# Substitutions in a nanobody designed against ribosome-binding factor A

Target, ribosome-binding factor A from a Bacillota bacterium: MKQRALRISTVIKNVVSNLIQNEIRDPRIGFVSVSDVEVSGDLRLAKIYISPMGTDEEKQASMAGLESAKGMIRTAIGQAVKLKYTPEIQLIQDDSIARGSELLDLINKVTAPKEQEEEKE

Starting nanobody (VHH): QVQLVESGGGLVQAGGSLTLSCVASGRTSSIKQNGWFRQAPGKEREFVAAIKLKSGFTNYADSVKGRFTISRDDAKNTVYLQMNSLKPEETAVYYCAALVEVIVRGGVHYLVYWGQGTQVTVSS

This is the structural model for those sequences.
Amino acid sequence: MKQRALRISTVIKNVVSNLIQNEIRDPRIGFVSVSDVEVSGDLRLAKIYISPMGTDEEKQASMAGLESAKGMIRTAIGQAVKLKYTPEIQLIQDDSIARGSELLDLINKVTAPKEQEEEKE
Amino acid sequence: QVQLVESGGGLVQAGGSLTLSCVASGRTSSIKQNGWFRQAPGKEREFVAAIKLKSGFTNYADSVKGRFTISRDDAKNTVYLQMNSLKPEETAVYYCAALVEVIVRGGVHYLVYWGQGTQVTVSS
């Protein structure tokens, strides 16, 4: 099982999330988060799933701003994961960010009969 | 979990000003970013302004730059939207949003919480 790739993906998710929330200052980047990171088995590619919010145009602007920061992102990853080769970076738009207030409210109250729609994995 | 409650909406004349408030309760220490969005009838929900809590960095939609200001009072867990020089096309329901970090076994996850919205109507 690819436990090393999973461990690396967790580190990358934390690093990239911190950069987005604290360091990157591109005004094109609106309200975004990292939804997931997948690292290839050979540790050479990291797919970083980004959930931007807003209109389709605002989402595209956010992705363009993040693409402009790709070098900064890769450098931060290389400093954090300490691999022989820093993985190549692929930024992928992902529109599936979970709505916490709706799902958590249902979970915290006596469960309503919303069968398959409320959970994913 | 986090609950968000907006207030401060209402009817205002074009050119006027209005301040929206959004109070967060619950596990508010997990909030990493606050934002304001708005939705006019028949349109998709659009971005207005955001503030990142750790860095204090703000950003705005081009249509509101120079007229709207987002700010936050950390002690009150409240985010504000000061809206000046309001235009009739800014009539909409304004929603507060919070991006919340949840740490569970298996890593860090992000959720978005929304308020119920507050109506802003700008008359000409």

The starting nanobody covered a site around target F31, which lay against binder Q33, F37 and L99. Nearby, binder F37, V112 and W114 met target M53. CDR2 faced the target stretch from I20 to I29, while CDR3 reached both the helix carrying target K13, N14 and S17 and the target segment from I97 to G100. Residues are numbered sequentially along each chain, without an antibody numbering scheme.

All structures and binding effects described here were computed, and none was measured. Each variant was made from, and compared with, the best design up to that point, called the reference.

## F57Y

F57Y was predicted to be beneficial for binding relative to the starting design. In CDR2, F57 rested against target R25, and tyrosine kept that contact, while binder F47 gained one with target G30. Tyrosine preserves an aromatic face for the arginine and adds a hydroxyl that may suit this polar loop, although no new hydrogen bond appeared. The variant became the reference.

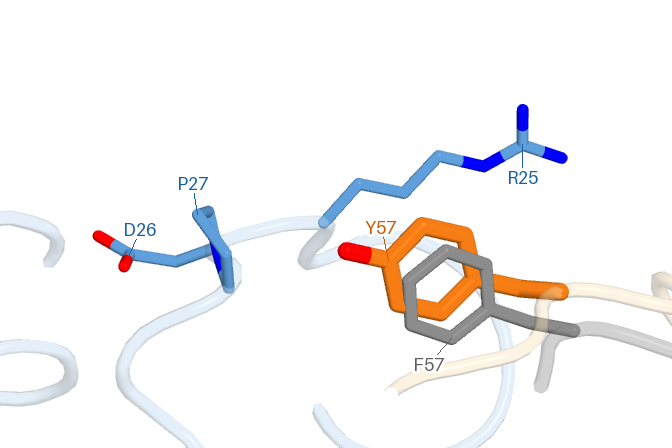
F57Y beside target R25, D26 and P27, with the old side chain in gray, the new one in orange and target residues in blue. Each close-up shows one of several predicted models, with close polar atoms joined by dashes; some don't hold up in repeat predictions, and the text doesn't count them.

## L99W

Given L99W, binding was expected to be greatly diminished. L99 in CDR3 had lain against target F31 and S33, and with tryptophan the nanobody could not be placed reliably on the target. The indole was probably too large for the space that leucine filled. L99 was retained.

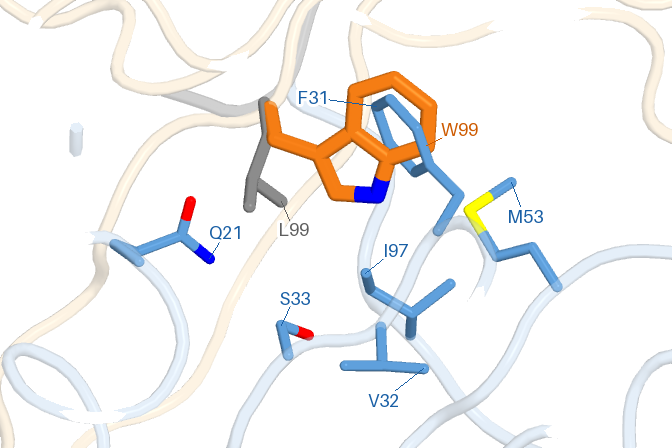
L99W laid onto the reference pose, with target Q21, F31, V32, S33, M53 and I97.

## Y110F

The Y110F variant was modelled as about as effective a binder as the reference. This CDR3 ring had contacted target S17 and S33, and without its hydroxyl it contacted target K13 and S17. Elsewhere, binder E44 gained a hydrogen bond to the backbone of target D56, and binder V112 lost contact with target I97. The hydroxyl appeared dispensable, but its removal offered no clear advantage and was not carried forward.

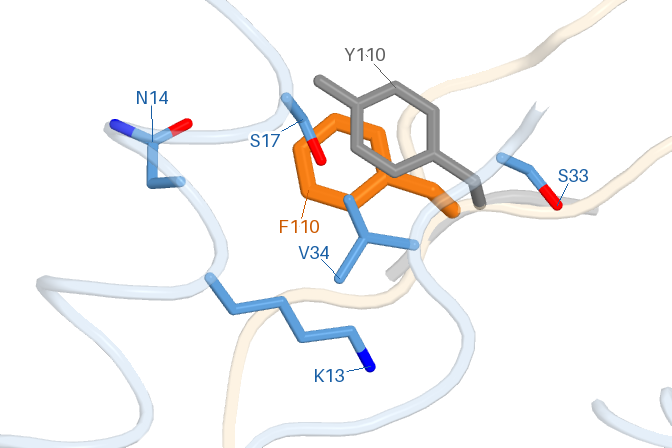
Y110F with target K13, N14, S17, S33 and V34.

## K52I

K52I was predicted to be strongly detrimental to binding. In the reference, this CDR2 lysine donated hydrogen bonds to the backbone of target I20 and I24 and lay along target Q21. The variant gave no dependable model of the complex. Isoleucine is shorter and has no side-chain donor, so it presumably left those backbone carbonyls without a partner. The reference was unchanged.

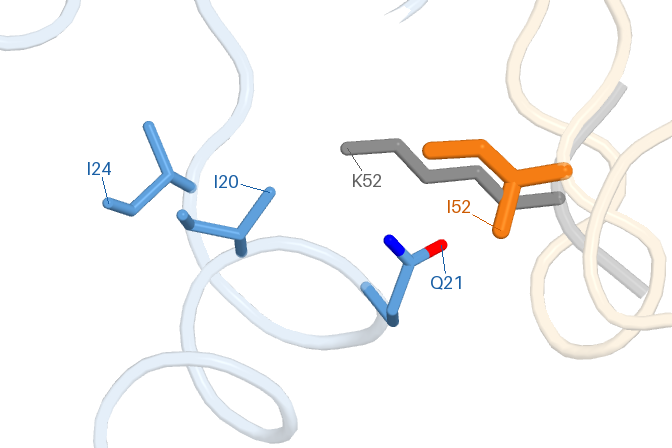
K52I with target I20, Q21 and I24.

## L99A

With L99A, much weaker binding was expected. Where leucine had met target F31 and S33, alanine left only a methyl group, and the binding arrangement became uncertain. Taken with L99W, this suggested that the position needed enough hydrophobic bulk to fill its space without overcrowding it. The substitution was discarded.

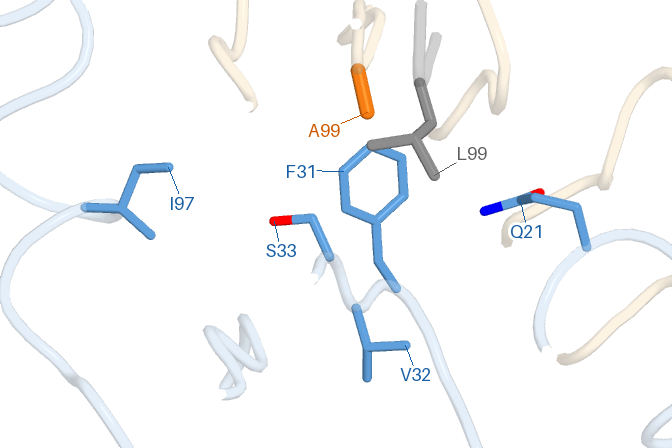
L99A with target Q21, F31, V32, S33 and I97.

## S55T

The S55T variant was a stronger predicted binder than the reference. Binder S55 in CDR2 had only grazed target Q21, N22 and R25, whereas threonine settled against target N22, plausibly through its added methyl group. Binder K54 gave up its own contact with that asparagine, and binder V108 gained a backbone hydrogen bond to target N14, so the benefit may not have been purely local. The reference became F57Y+S55T.

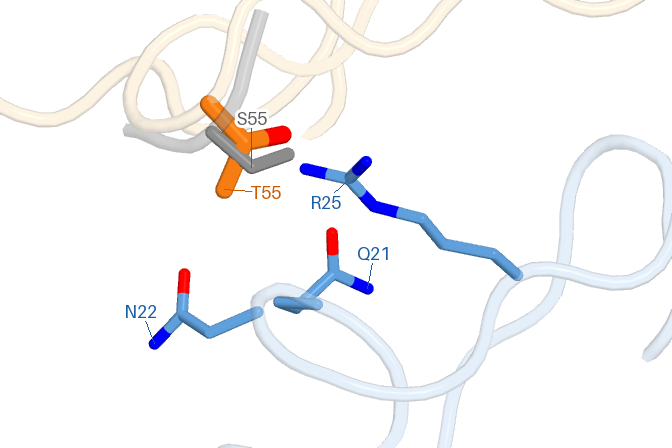
S55T with target Q21, N22 and R25.

## N34V

N34V was computed to be favorable for binding relative to the reference. This CDR1 position made only marginal contact with target F31, both before and after. The changes lay elsewhere: binder F47 gained contact with target F31, binder A97 lost it, and binder K52 lost its hydrogen bond to target I24. These exchanges did not clearly explain the gain, although valine's preference for β-strands may have helped support the binding surface. The reference became F57Y+S55T+N34V.

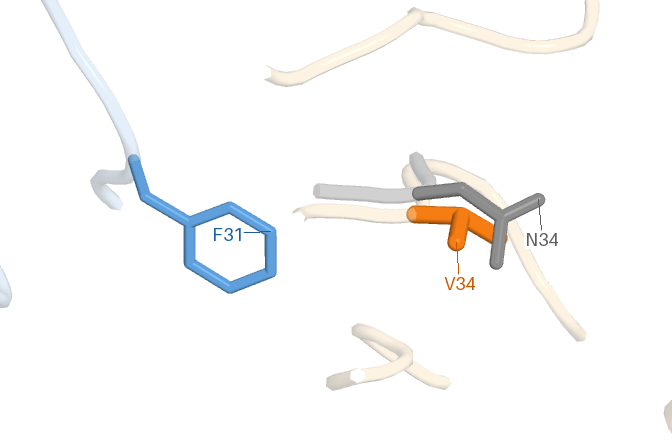
N34V with target F31.

## G107N

Given G107N, binding was expected to be essentially unaltered. G107 in CDR3 had sat at the fringe of target T10 and N14, and asparagine reached far enough to contact T10. An extra contact at this edge of the site apparently added little, and glycine was kept.

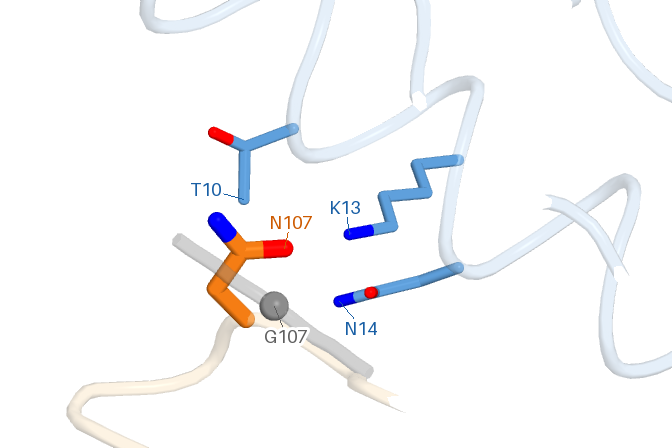
G107N with target T10, K13 and N14.

## V112Y

The V112Y variant was modelled as a weaker binder than the reference. V112 in CDR3 had fitted against target M53 and I97 and formed backbone-to-backbone hydrogen bonds with target A98 and G100. Tyrosine instead contacted target F31 and M53, and hydrogen-bonded to target S33 and to the backbone of target S33 and S51. Binder A50 and A97 also came against target F31 as binder F47 lost that contact. The new interactions apparently did not make up for losing the backbone pairing and the target I97 contact. V112 was retained.

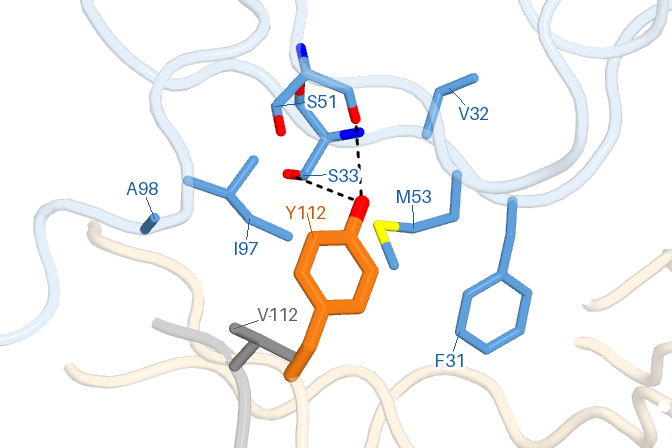
V112Y with target F31, S33, S51, M53, I97 and A98.

## L99Y

L99Y was predicted to be highly unfavorable for binding. Leucine had packed against target F31 and S33, but no trustworthy pose emerged with tyrosine. A long, flat ring with a polar tip probably fitted this space poorly. Two aromatic residues and alanine had now all fared far worse than leucine, which stayed in place.

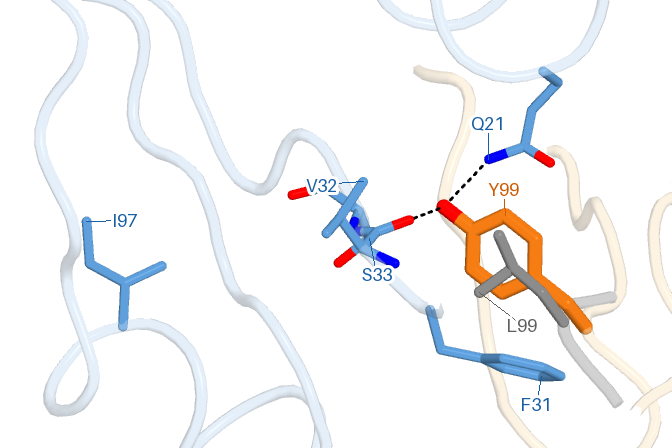
L99Y with target Q21, F31, V32, S33 and I97.

## Q33M

With Q33M, binding was expected to fall sharply. Binder Q33 in CDR1 had lain against target F31, and the variant could not be positioned with confidence. That contact alone did not explain the loss, since methionine is similar in size and usually suits aromatic neighbors. The glutamine amide may have served a polar or structural role that methionine could not. Q33 was kept.

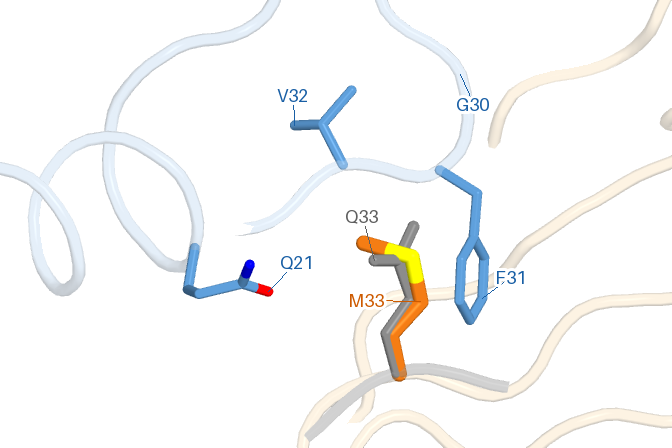
Q33M laid onto the reference pose, with target Q21, G30, F31 and V32.

## G35K

The G35K variant was a far weaker predicted binder than the reference. G35 in CDR1 had only brushed target F31, yet lysine here left the complex without a well-defined arrangement. The likely reason was lack of room, as a long, charged side chain would have to fit near the hydrophobic cluster around that phenylalanine. The substitution was dropped.

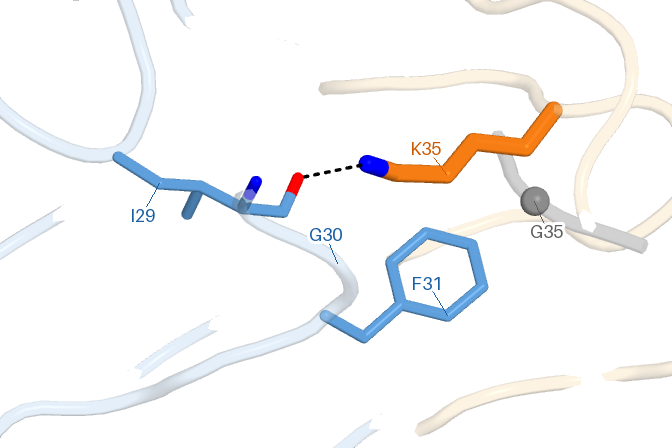
G35K with target I29, G30 and F31.

## V108I

V108I was computed to be roughly neutral for binding. Either residue at this CDR3 position made backbone hydrogen bonds to target K13 and N14 and rested against N14. Bonds made through the main chain need no particular side chain, which may explain the tolerance. Binder L111 lost contact with target G100, and binder V112 lost its backbone bonds to target A98 and G100, without an evident penalty. Loss of those bonds alone was therefore unlikely to account for the V112Y result. V108 was retained.

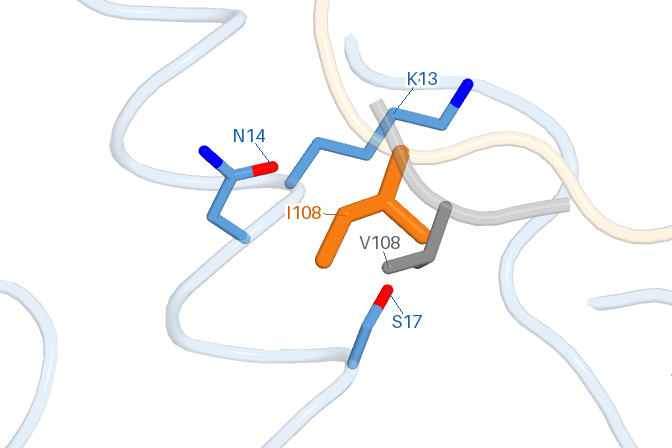
V108I with target K13, N14 and S17.

## G35P

Given G35P, severely reduced binding was expected. Glycine had lain just within reach of target F31, and proline yielded no reliable complex. Proline adds bulk, restricts the backbone and removes an amide hydrogen, any of which could have disturbed this part of the nanobody. Together with G35K, the result suggested that glycine's small size or conformational freedom mattered here. The reference was unchanged.

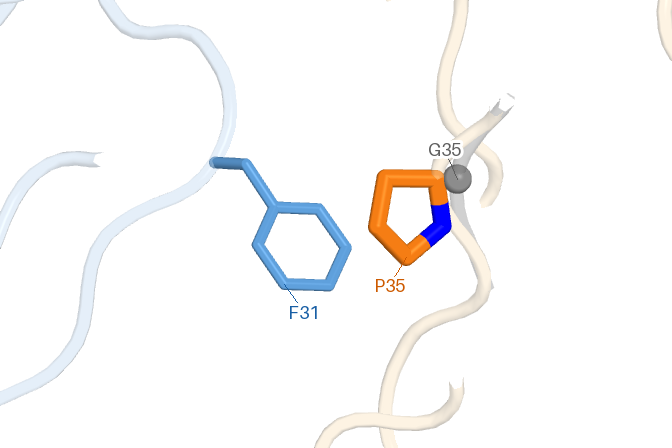
G35P laid onto the reference pose, with target F31.

## K52R

The K52R variant was modelled as a stronger binder than the reference. By this stage, the CDR2 lysine hydrogen-bonded to the backbone of target I20 and contacted target Q21. Arginine gave up the Q21 contact but bonded to the backbone of both target I20 and I24, restoring the link lost with N34V. Its longer reach and multiple donors plausibly made it better at bridging the carbonyls, consistent with the poor outcome for nonpolar isoleucine. The reference became F57Y+S55T+N34V+K52R.

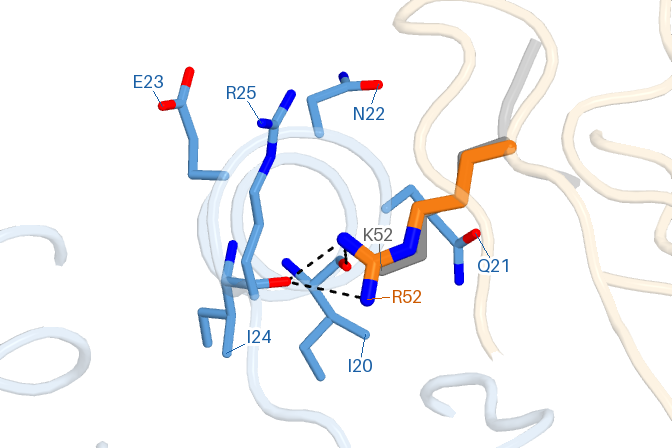
K52R with target I20, Q21, N22, E23, I24 and R25.

## Y57A

Y57A was predicted to be detrimental to binding relative to the reference. Alanine still touched target R25, but presumably offered it much less surface than either aromatic residue had. Binder K32 and Q33 gained contacts with target Q21, including a hydrogen bond from Q33. Meanwhile, binder F47 lost contact with target G30, and binder E44 drew away from target T55 and the like-charged target D56. The pattern suggested a shift of the nanobody whose gains did not offset the missing ring. Y57 was retained.

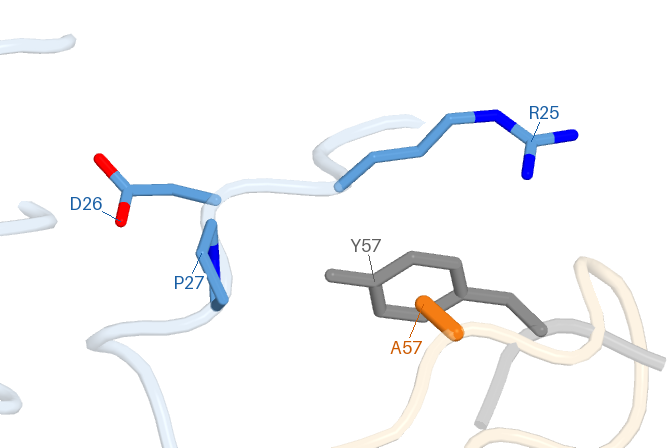
Y57A with target R25, D26 and P27.

## N34V+K52R+S55T+F57Y

The best design overall combined N34V+K52R+S55T+F57Y. It was predicted to bind far better than the starting nanobody, and its interface was modelled with confidence.

Final nanobody: QVQLVESGGGLVQAGGSLTLSCVASGRTSSIKQVGWFRQAPGKEREFVAAIRLKTGYTNYADSVKGRFTISRDDAKNTVYLQMNSLKPEETAVYYCAALVEVIVRGGVHYLVYWGQGTQVTVSS

Three of its substitutions lay in CDR2 and one in CDR1. Although unchanged in sequence, CDR3 showed added contacts, including hydrogen bonds from binder G106 to target N14 and from binder H109 to target K13, and packing of binder L111 against target L103 and L104. The contact between binder T55 and target N22 was no longer evident, so its part in the gain remained uncertain.

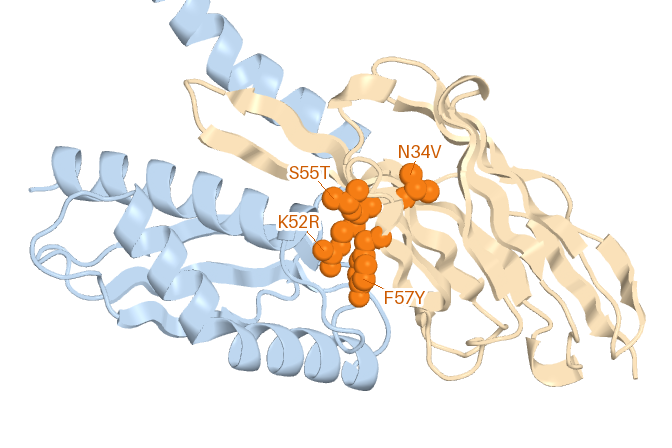
The final complex, with the target in pale blue, the binder in pale orange and the side chains that differ from the start as orange spheres.

## What the target favored in a binder

The predictions favored a closely fitted surface around target F31 and M53, supplied by binder Q33, F37, F47, L99, V112 and W114, although the three framework aromatics were never varied. In this part of the binder, they preferred leucine at 99, glutamine at 33, glycine at 35 and valine at 34 and 112. Along the target stretch from I20 to R25, they favored a long, cationic hydrogen-bond donor at binder position 52, with arginine ahead of lysine, as well as threonine at 55 and an aromatic ring at 57, preferably tyrosine. Binder positions 107, 108 and 110, facing the target helix around K13, tolerated the modest changes tried but gained nothing from them.

The changes to avoid, by the same predictions, were aromatic or very small residues at binder position 99, methionine at 33, lysine or proline at 35, isoleucine at 52 and, less severely, tyrosine at 112 or alanine at 57. Overall, predicted binding improved when the close packing around target F31 was preserved and the surrounding positions were refined with side chains of similar size.